# Mutating a nanobody against a bacterial VOC domain protein

The nanobody covers a patch of helix, strand and loop on a bacterial VOC domain-containing protein, where charged side chains lie beside exposed backbone and a proline.

Target sequence: MRNDIGLTHVALAAKNIDSSIDFYRRYANMHIMHERIDKEIDKRVVWLSDKTRPFVLVLVQSQNPTPILGPFAHLGVGCKDKAEVDQLCMQAKQEGILAKDATDSGYPVGYWAFIHDPDGHVLEVSYGQEIGLTVQNTEI

Starting nanobody: EVQLVESGGGVVQPGGSLRLSCVASRITLSDSVIAWYRQTPGNQRDWLATIFISGLLNYADSVKGRFTVSRDNAKNTVYLQMNSLRPEDTALYYCRDLNNGYWGQGTLVTVSS

Here is the predicted structure of the unmutated complex.
């Protein structure tokens, strides 16, 4: 059955898709859902998902992956608790890819950090933003 | 087998400069996230700097402003330019390919008067 209504994806340019797949698996619990060589652009394309919703991160191979997502244009993923944010930050620090260490800004910003993917795209990891409840409870 | 080889270490006086090189075989460094670390005896390796695939640079606070990373794709080489060296910069310096986890053998830098 076809149910692709609403926001289904964001696409990022990536120079080395295999490096990006590994990063999003380790920092965002994402796994390959689809891969191909796209006929129109003759570039590798990969879809990643954490299977929490009908949404994919699309990686498109590019020799020059610009623009890079900065701190004011980033992806965000939610963690189960503050401890998971801390664990990801420790791992990112050891790997030298931590962009902003965990900060407790309180609701609705929450407990959050920034991590760079292999191309430098910013990923936010966070806890305590209450996005699910806010969306559920907000009337349009 | 992938090999990373660091070079350019040596003995230098405080305030001096050195440029370290990291050369790779069997991988293209511009397709990898490359980081520099250093280690003193009895301690963990400390992260110093990272060059991302896009060319974005990230530095530890302890070296920001003194150390600079660059990459020469034609030579498949990443450099660490170290300026204003201090005795506490004395360490074994490593490059690492973060995508695959490979380490080099290290190059020794000694800063002494």

All structures and binding effects here are computed, not measured. Numbering is sequential along each chain, rather than by an antibody scheme. Mutations are always in the binder, and each candidate is compared with its parent, the best design so far.

## Candidate 1

In CDR3, Leu98 rests against target Glu95 and Asn99 hydrogen-bonds to target Ser19. What comes of changing leucine 98 to histidine and asparagine 99 to proline?

Result: The predicted effect is positive, and this becomes the parent. His98 keeps the Glu95 contact, while Pro99 trades Ser19 for target Arg26, perhaps also stiffening the loop.

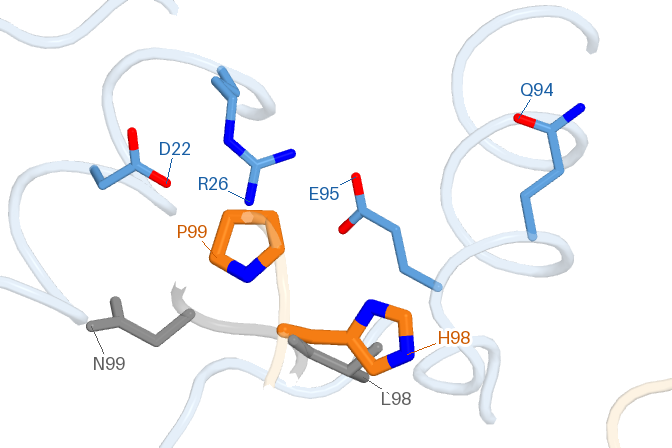
Leucine 98 to histidine and asparagine 99 to proline (old gray, new orange), near target Arg26 and Glu95 (blue). Throughout, dashed lines are the polar contacts of just the one model drawn; only those that persist from model to model count as bonds in the text.

## Candidate 2

Ser30 in CDR1 makes a backbone hydrogen bond with target Lys15, and Ile53 in CDR2 lies against target Lys15 and Pro118. How do serine 30 to alanine and isoleucine 53 to lysine fare?

Result: By the model, binding is far less likely, and no reliable pose emerges. The new lysine may repel target Lys15.

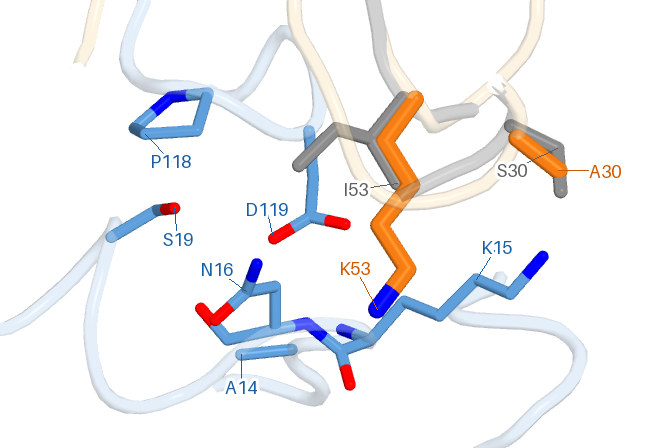
Serine 30 to alanine and isoleucine 53 to lysine, near target Lys15 and Pro118.

## Candidate 3

Beside Ser30, binder Asp31 forms a salt bridge with target Lys15. What about serine 30 to arginine with aspartate 31 to asparagine?

Result: This candidate is inferior by the score. The salt bridge and several CDR2 contacts disappear, and Arg30 only grazes Lys15. Added positive charge probably suits that lysine poorly.

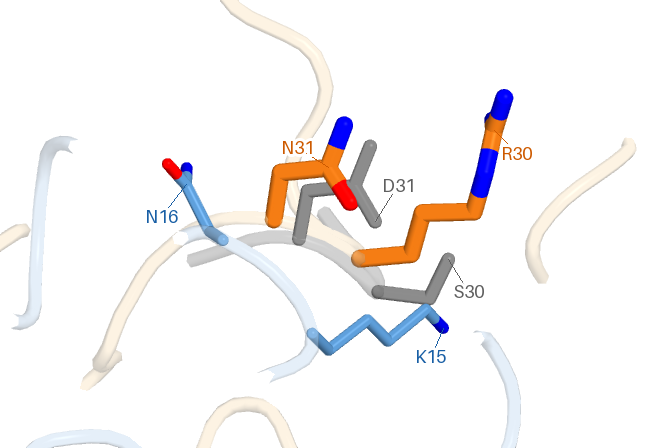
Serine 30 to arginine and aspartate 31 to asparagine, beside target Lys15 and Asn16.

## Candidate 4

What if two binder residues touching target Lys15 change, serine 30 to leucine and isoleucine 53 to valine?

Result: The predicted effect is strongly negative, with no dependable placement. Leucine may be too bulky, or valine too short to cover the surface.

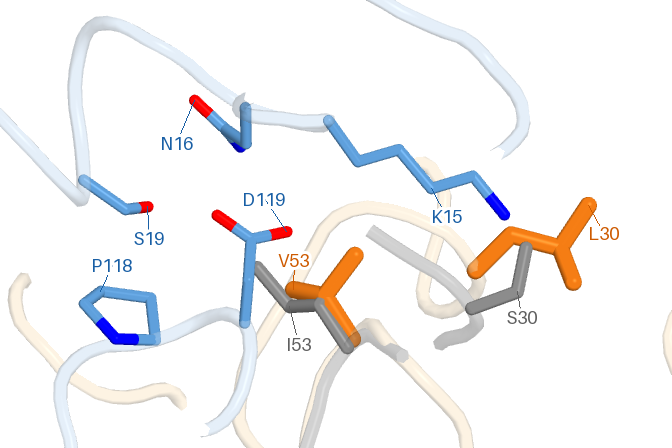
Serine 30 to leucine and isoleucine 53 to valine, near target Lys15 and Pro118.

## Candidate 5

Binder Ile53 shares a backbone hydrogen bond with target Pro118, and Pro99 meets target Arg26. What follows from isoleucine 53 to asparagine and proline 99 to phenylalanine?

Result: The design is far inferior by the score, its pose uncertain. Lost nonpolar packing or a looser CDR3 could be responsible.

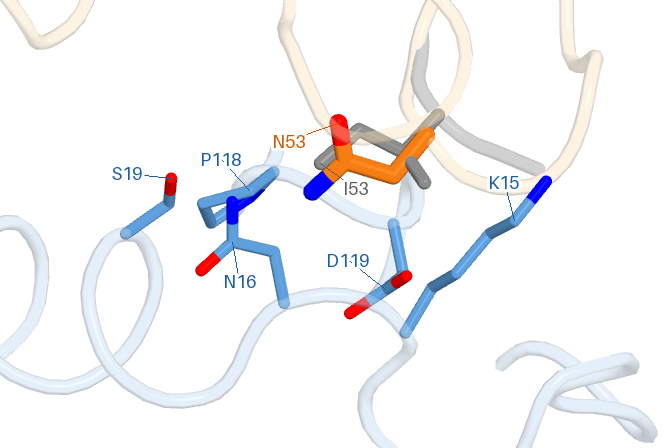
Isoleucine 53 to asparagine, near target Lys15 and Pro118.

## Candidate 6

Ser30 bonds to target Lys15, while Ser54 in CDR2 touches target Ile68 and hydrogen-bonds to the backbone of target Asp119. What do serine 30 to leucine and serine 54 to glutamine do?

Result: The model finds binding much less likely and settles on no pose. One or both sites may lack room for the replacement.

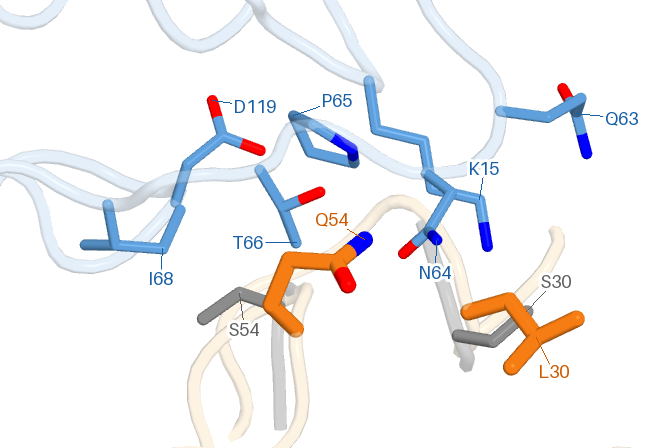
Serine 30 to leucine and serine 54 to glutamine, near target Lys15, Ile68 and Asp119.

## Candidate 7

In CDR2, Thr50 hydrogen-bonds to the backbone of target Gly96, and Leu56 covers target His116 and Gly120. How about threonine 50 to aspartate with leucine 56 to isoleucine?

Result: A large negative effect is predicted, without a trustworthy pose. Charged aspartate cannot donate a hydrogen bond as threonine does, which may matter, though isoleucine's branching could too.

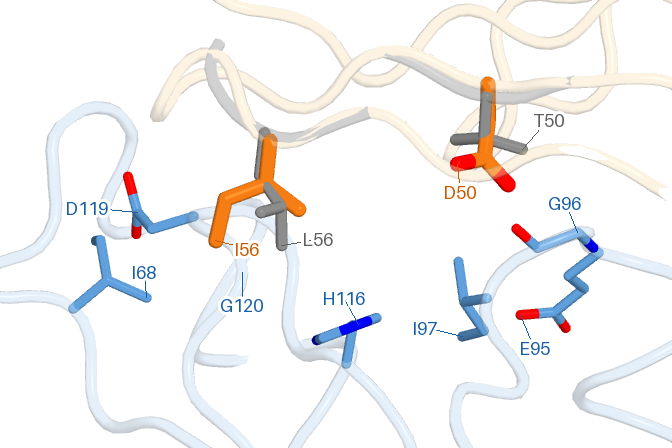
Threonine 50 to aspartate and leucine 56 to isoleucine, near target Gly96 and His116.

## Candidate 8

Phe52 in CDR2 nestles among target Ile97, His116, Pro118 and Gly120, and binder Asn58 bonds to the backbone of target Leu98. What happens with phenylalanine 52 to alanine and asparagine 58 to tyrosine?

Result: Binding is less likely, by the model, and the pose shifts. Ala52 merely brushes target Gly96, while Tyr58 keeps the backbone bond and lies against target Lys93, Gly96 and Leu98. The phenylalanine ring may have anchored the earlier orientation.

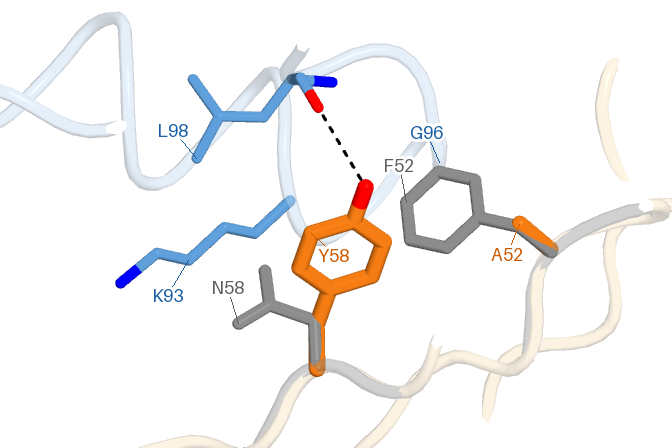
Phenylalanine 52 to alanine and asparagine 58 to tyrosine, near target Lys93, Gly96 and Leu98.

## Candidate 9

Binder Asp31 pairs with target Lys15, which Ile53 also touches. What is the effect of aspartate 31 to glutamine and isoleucine 53 to threonine?

Result: Superior by the score, this becomes the parent. Gln31 gives up the salt bridge but retains a backbone bond to target Asn16. Thr53 adds hydrogen bonds to target Asp119 and the Pro118 backbone, suggesting that its hydroxyl suits this polar loop.

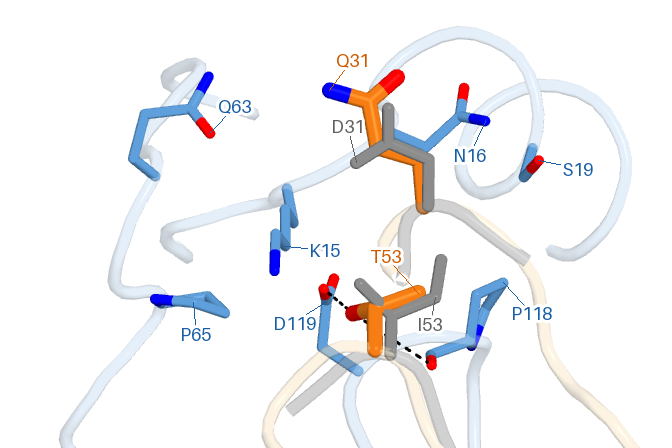
Aspartate 31 to glutamine and isoleucine 53 to threonine, near target Lys15, Pro118 and Asp119.

## Candidate 10

Binder Ser54 sits against target Ile68 and Asp119, and Arg96 in CDR3 skims target Gln94. How do serine 54 to arginine and arginine 96 to alanine fare?

Result: The predicted effect is sharply negative, and no convincing pose remains. Arginine may overfill the serine's niche, although the CDR3 change could contribute.

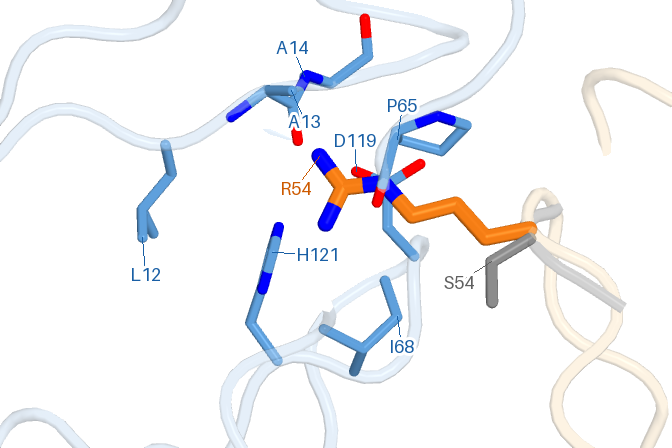
Serine 54 to arginine, near target Ile68 and Asp119.

## Candidate 11

Val33 in CDR1 leans on target Pro118, and Pro99 now lightly touches target Asp22 and Arg26. What about valine 33 to leucine with proline 99 to glycine?

Result: By the score, this is far inferior. Leu33 only grazes target Ile97 and Pro118, and Gly99 holds no steady contact. Glycine may leave CDR3 too flexible.

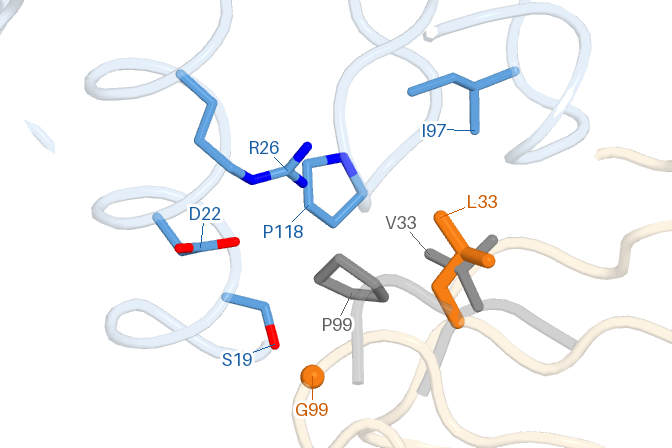
Valine 33 to leucine and proline 99 to glycine, near target Arg26 and Pro118.

## Candidate 12

Binder Gln31 bonds to target Asn16, and Val33 meets target Pro118. What if glutamine 31 to aspartate accompanies valine 33 to leucine?

Result: The predicted effect is about neutral, so the parent stays. The salt bridge to target Lys15 returns while the Pro118 contact thins. These changes may cancel, or both may be minor, which would implicate glycine in candidate 11.

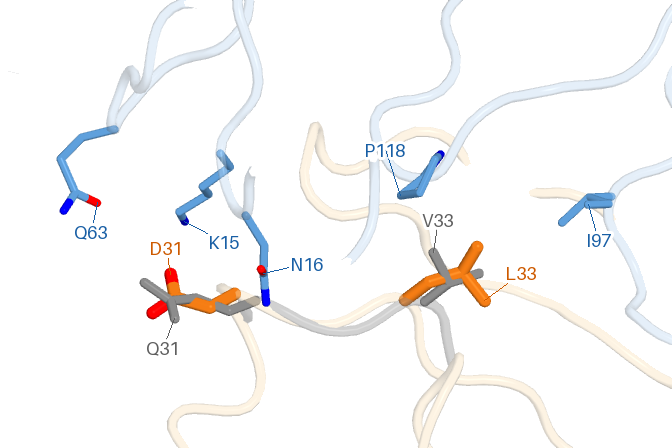
Glutamine 31 to aspartate and valine 33 to leucine, near target Lys15 and Pro118.

## Candidate 13

Binder Thr53 bonds to target Pro118 and Asp119, and His98 rests on target Glu95. What comes of reverting threonine 53 to isoleucine and histidine 98 to leucine?

Result: The nanobody is far less likely to bind, by the model, and cannot be placed reliably. Losing the hydroxyl may hurt, but the starting design accommodates both residues, so context probably matters.

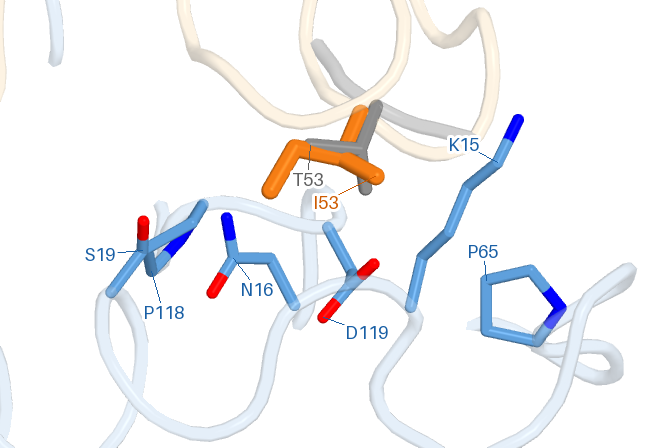
Threonine 53 to isoleucine, near target Pro118 and Asp119.

## Candidate 14

Ser32 in CDR1 has no stable target contact, while binder Asn58 bonds to the backbone of target Leu98. What do serine 32 to tyrosine and asparagine 58 to threonine bring?

Result: The predicted effect is positive, and both mutations carry forward. Tyr32 brushes target Asn16 and Ser19; Thr58 loses the backbone bond and skims target Gly96 and His116. These faint contacts do not explain the gain.

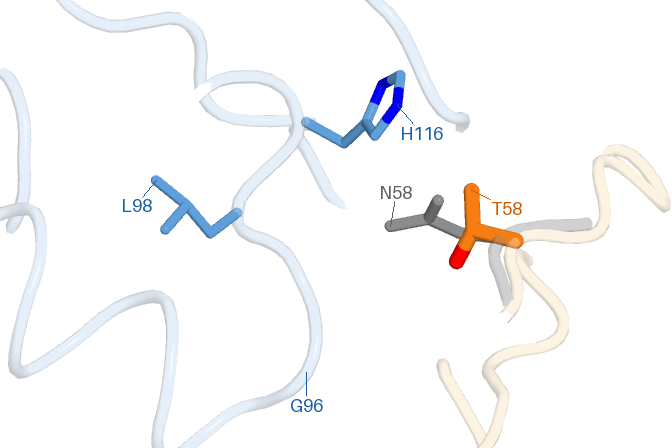
Asparagine 58 to threonine, near target Gly96, Leu98 and His116.

## Candidate 15

Binder Thr53 hydrogen-bonds to target Pro118 and Asp119, and Arg96 just reaches target Gln94. How about threonine 53 to histidine with arginine 96 to glutamine?

Result: It is far inferior to the parent by the score. His53 keeps the backbone-to-backbone bond with Pro118 but loses threonine's other hydrogen bonds, a plausible cause. Gln96 finds no lasting partner, and binder Pro99 leaves target Arg26.

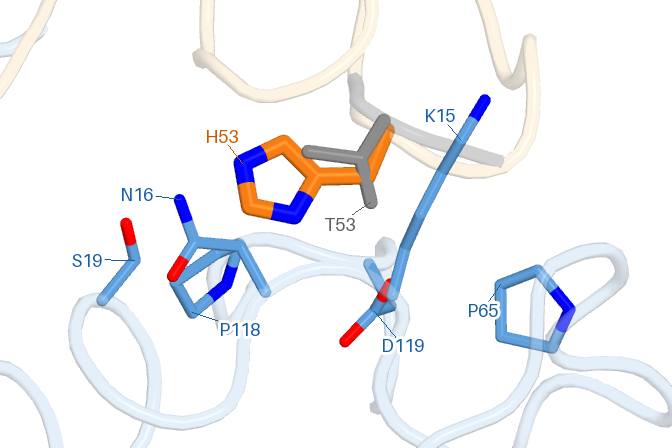
Threonine 53 to histidine, near target Lys15, Pro118 and Asp119.

## What does this target want from a binder?

Candidate 14 is the best overall, far superior to the start by the score, with a confidently predicted interface.

Final sequence: EVQLVESGGGVVQPGGSLRLSCVASRITLSQYVIAWYRQTPGNQRDWLATIFTSGLLTYADSVKGRFTVSRDNAKNTVYLQMNSLRPEDTALYYCRDHPNGYWGQGTLVTVSS

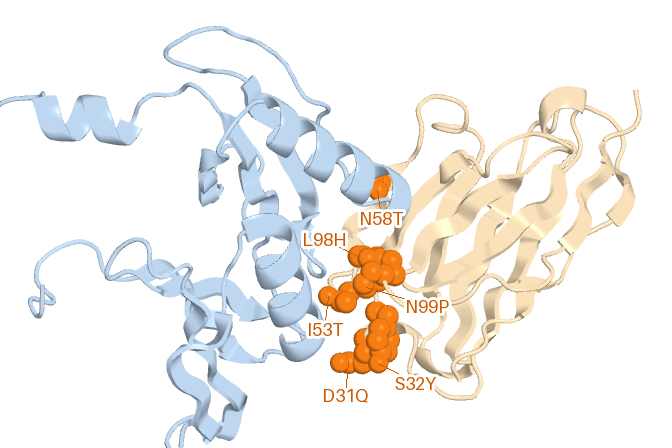
The final complex, with the target pale blue, the binder pale orange and mutated side chains as orange spheres.

The predictions favor a CDR2 fitted around target Pro118 and Asp119: aromatic Phe52, small hydroxyl-bearing Thr53 and Ser54, and nonpolar Leu56. Binder Thr50 and framework Tyr37 hydrogen-bond to target backbone, while Trp47 covers target Gly96. They also favor keeping Ser30 beside target Lys15, where a salt bridge appears optional, along with the binder pairs His98 with Pro99 and Tyr32 with Thr58.

They disfavor designs with bulky residues at binder positions 30 or 54, added positive charge at 30 or 53, aspartate at 50, or loss of Phe52 or Pro99. Because the mutations come in pairs, each single-position preference remains an inference.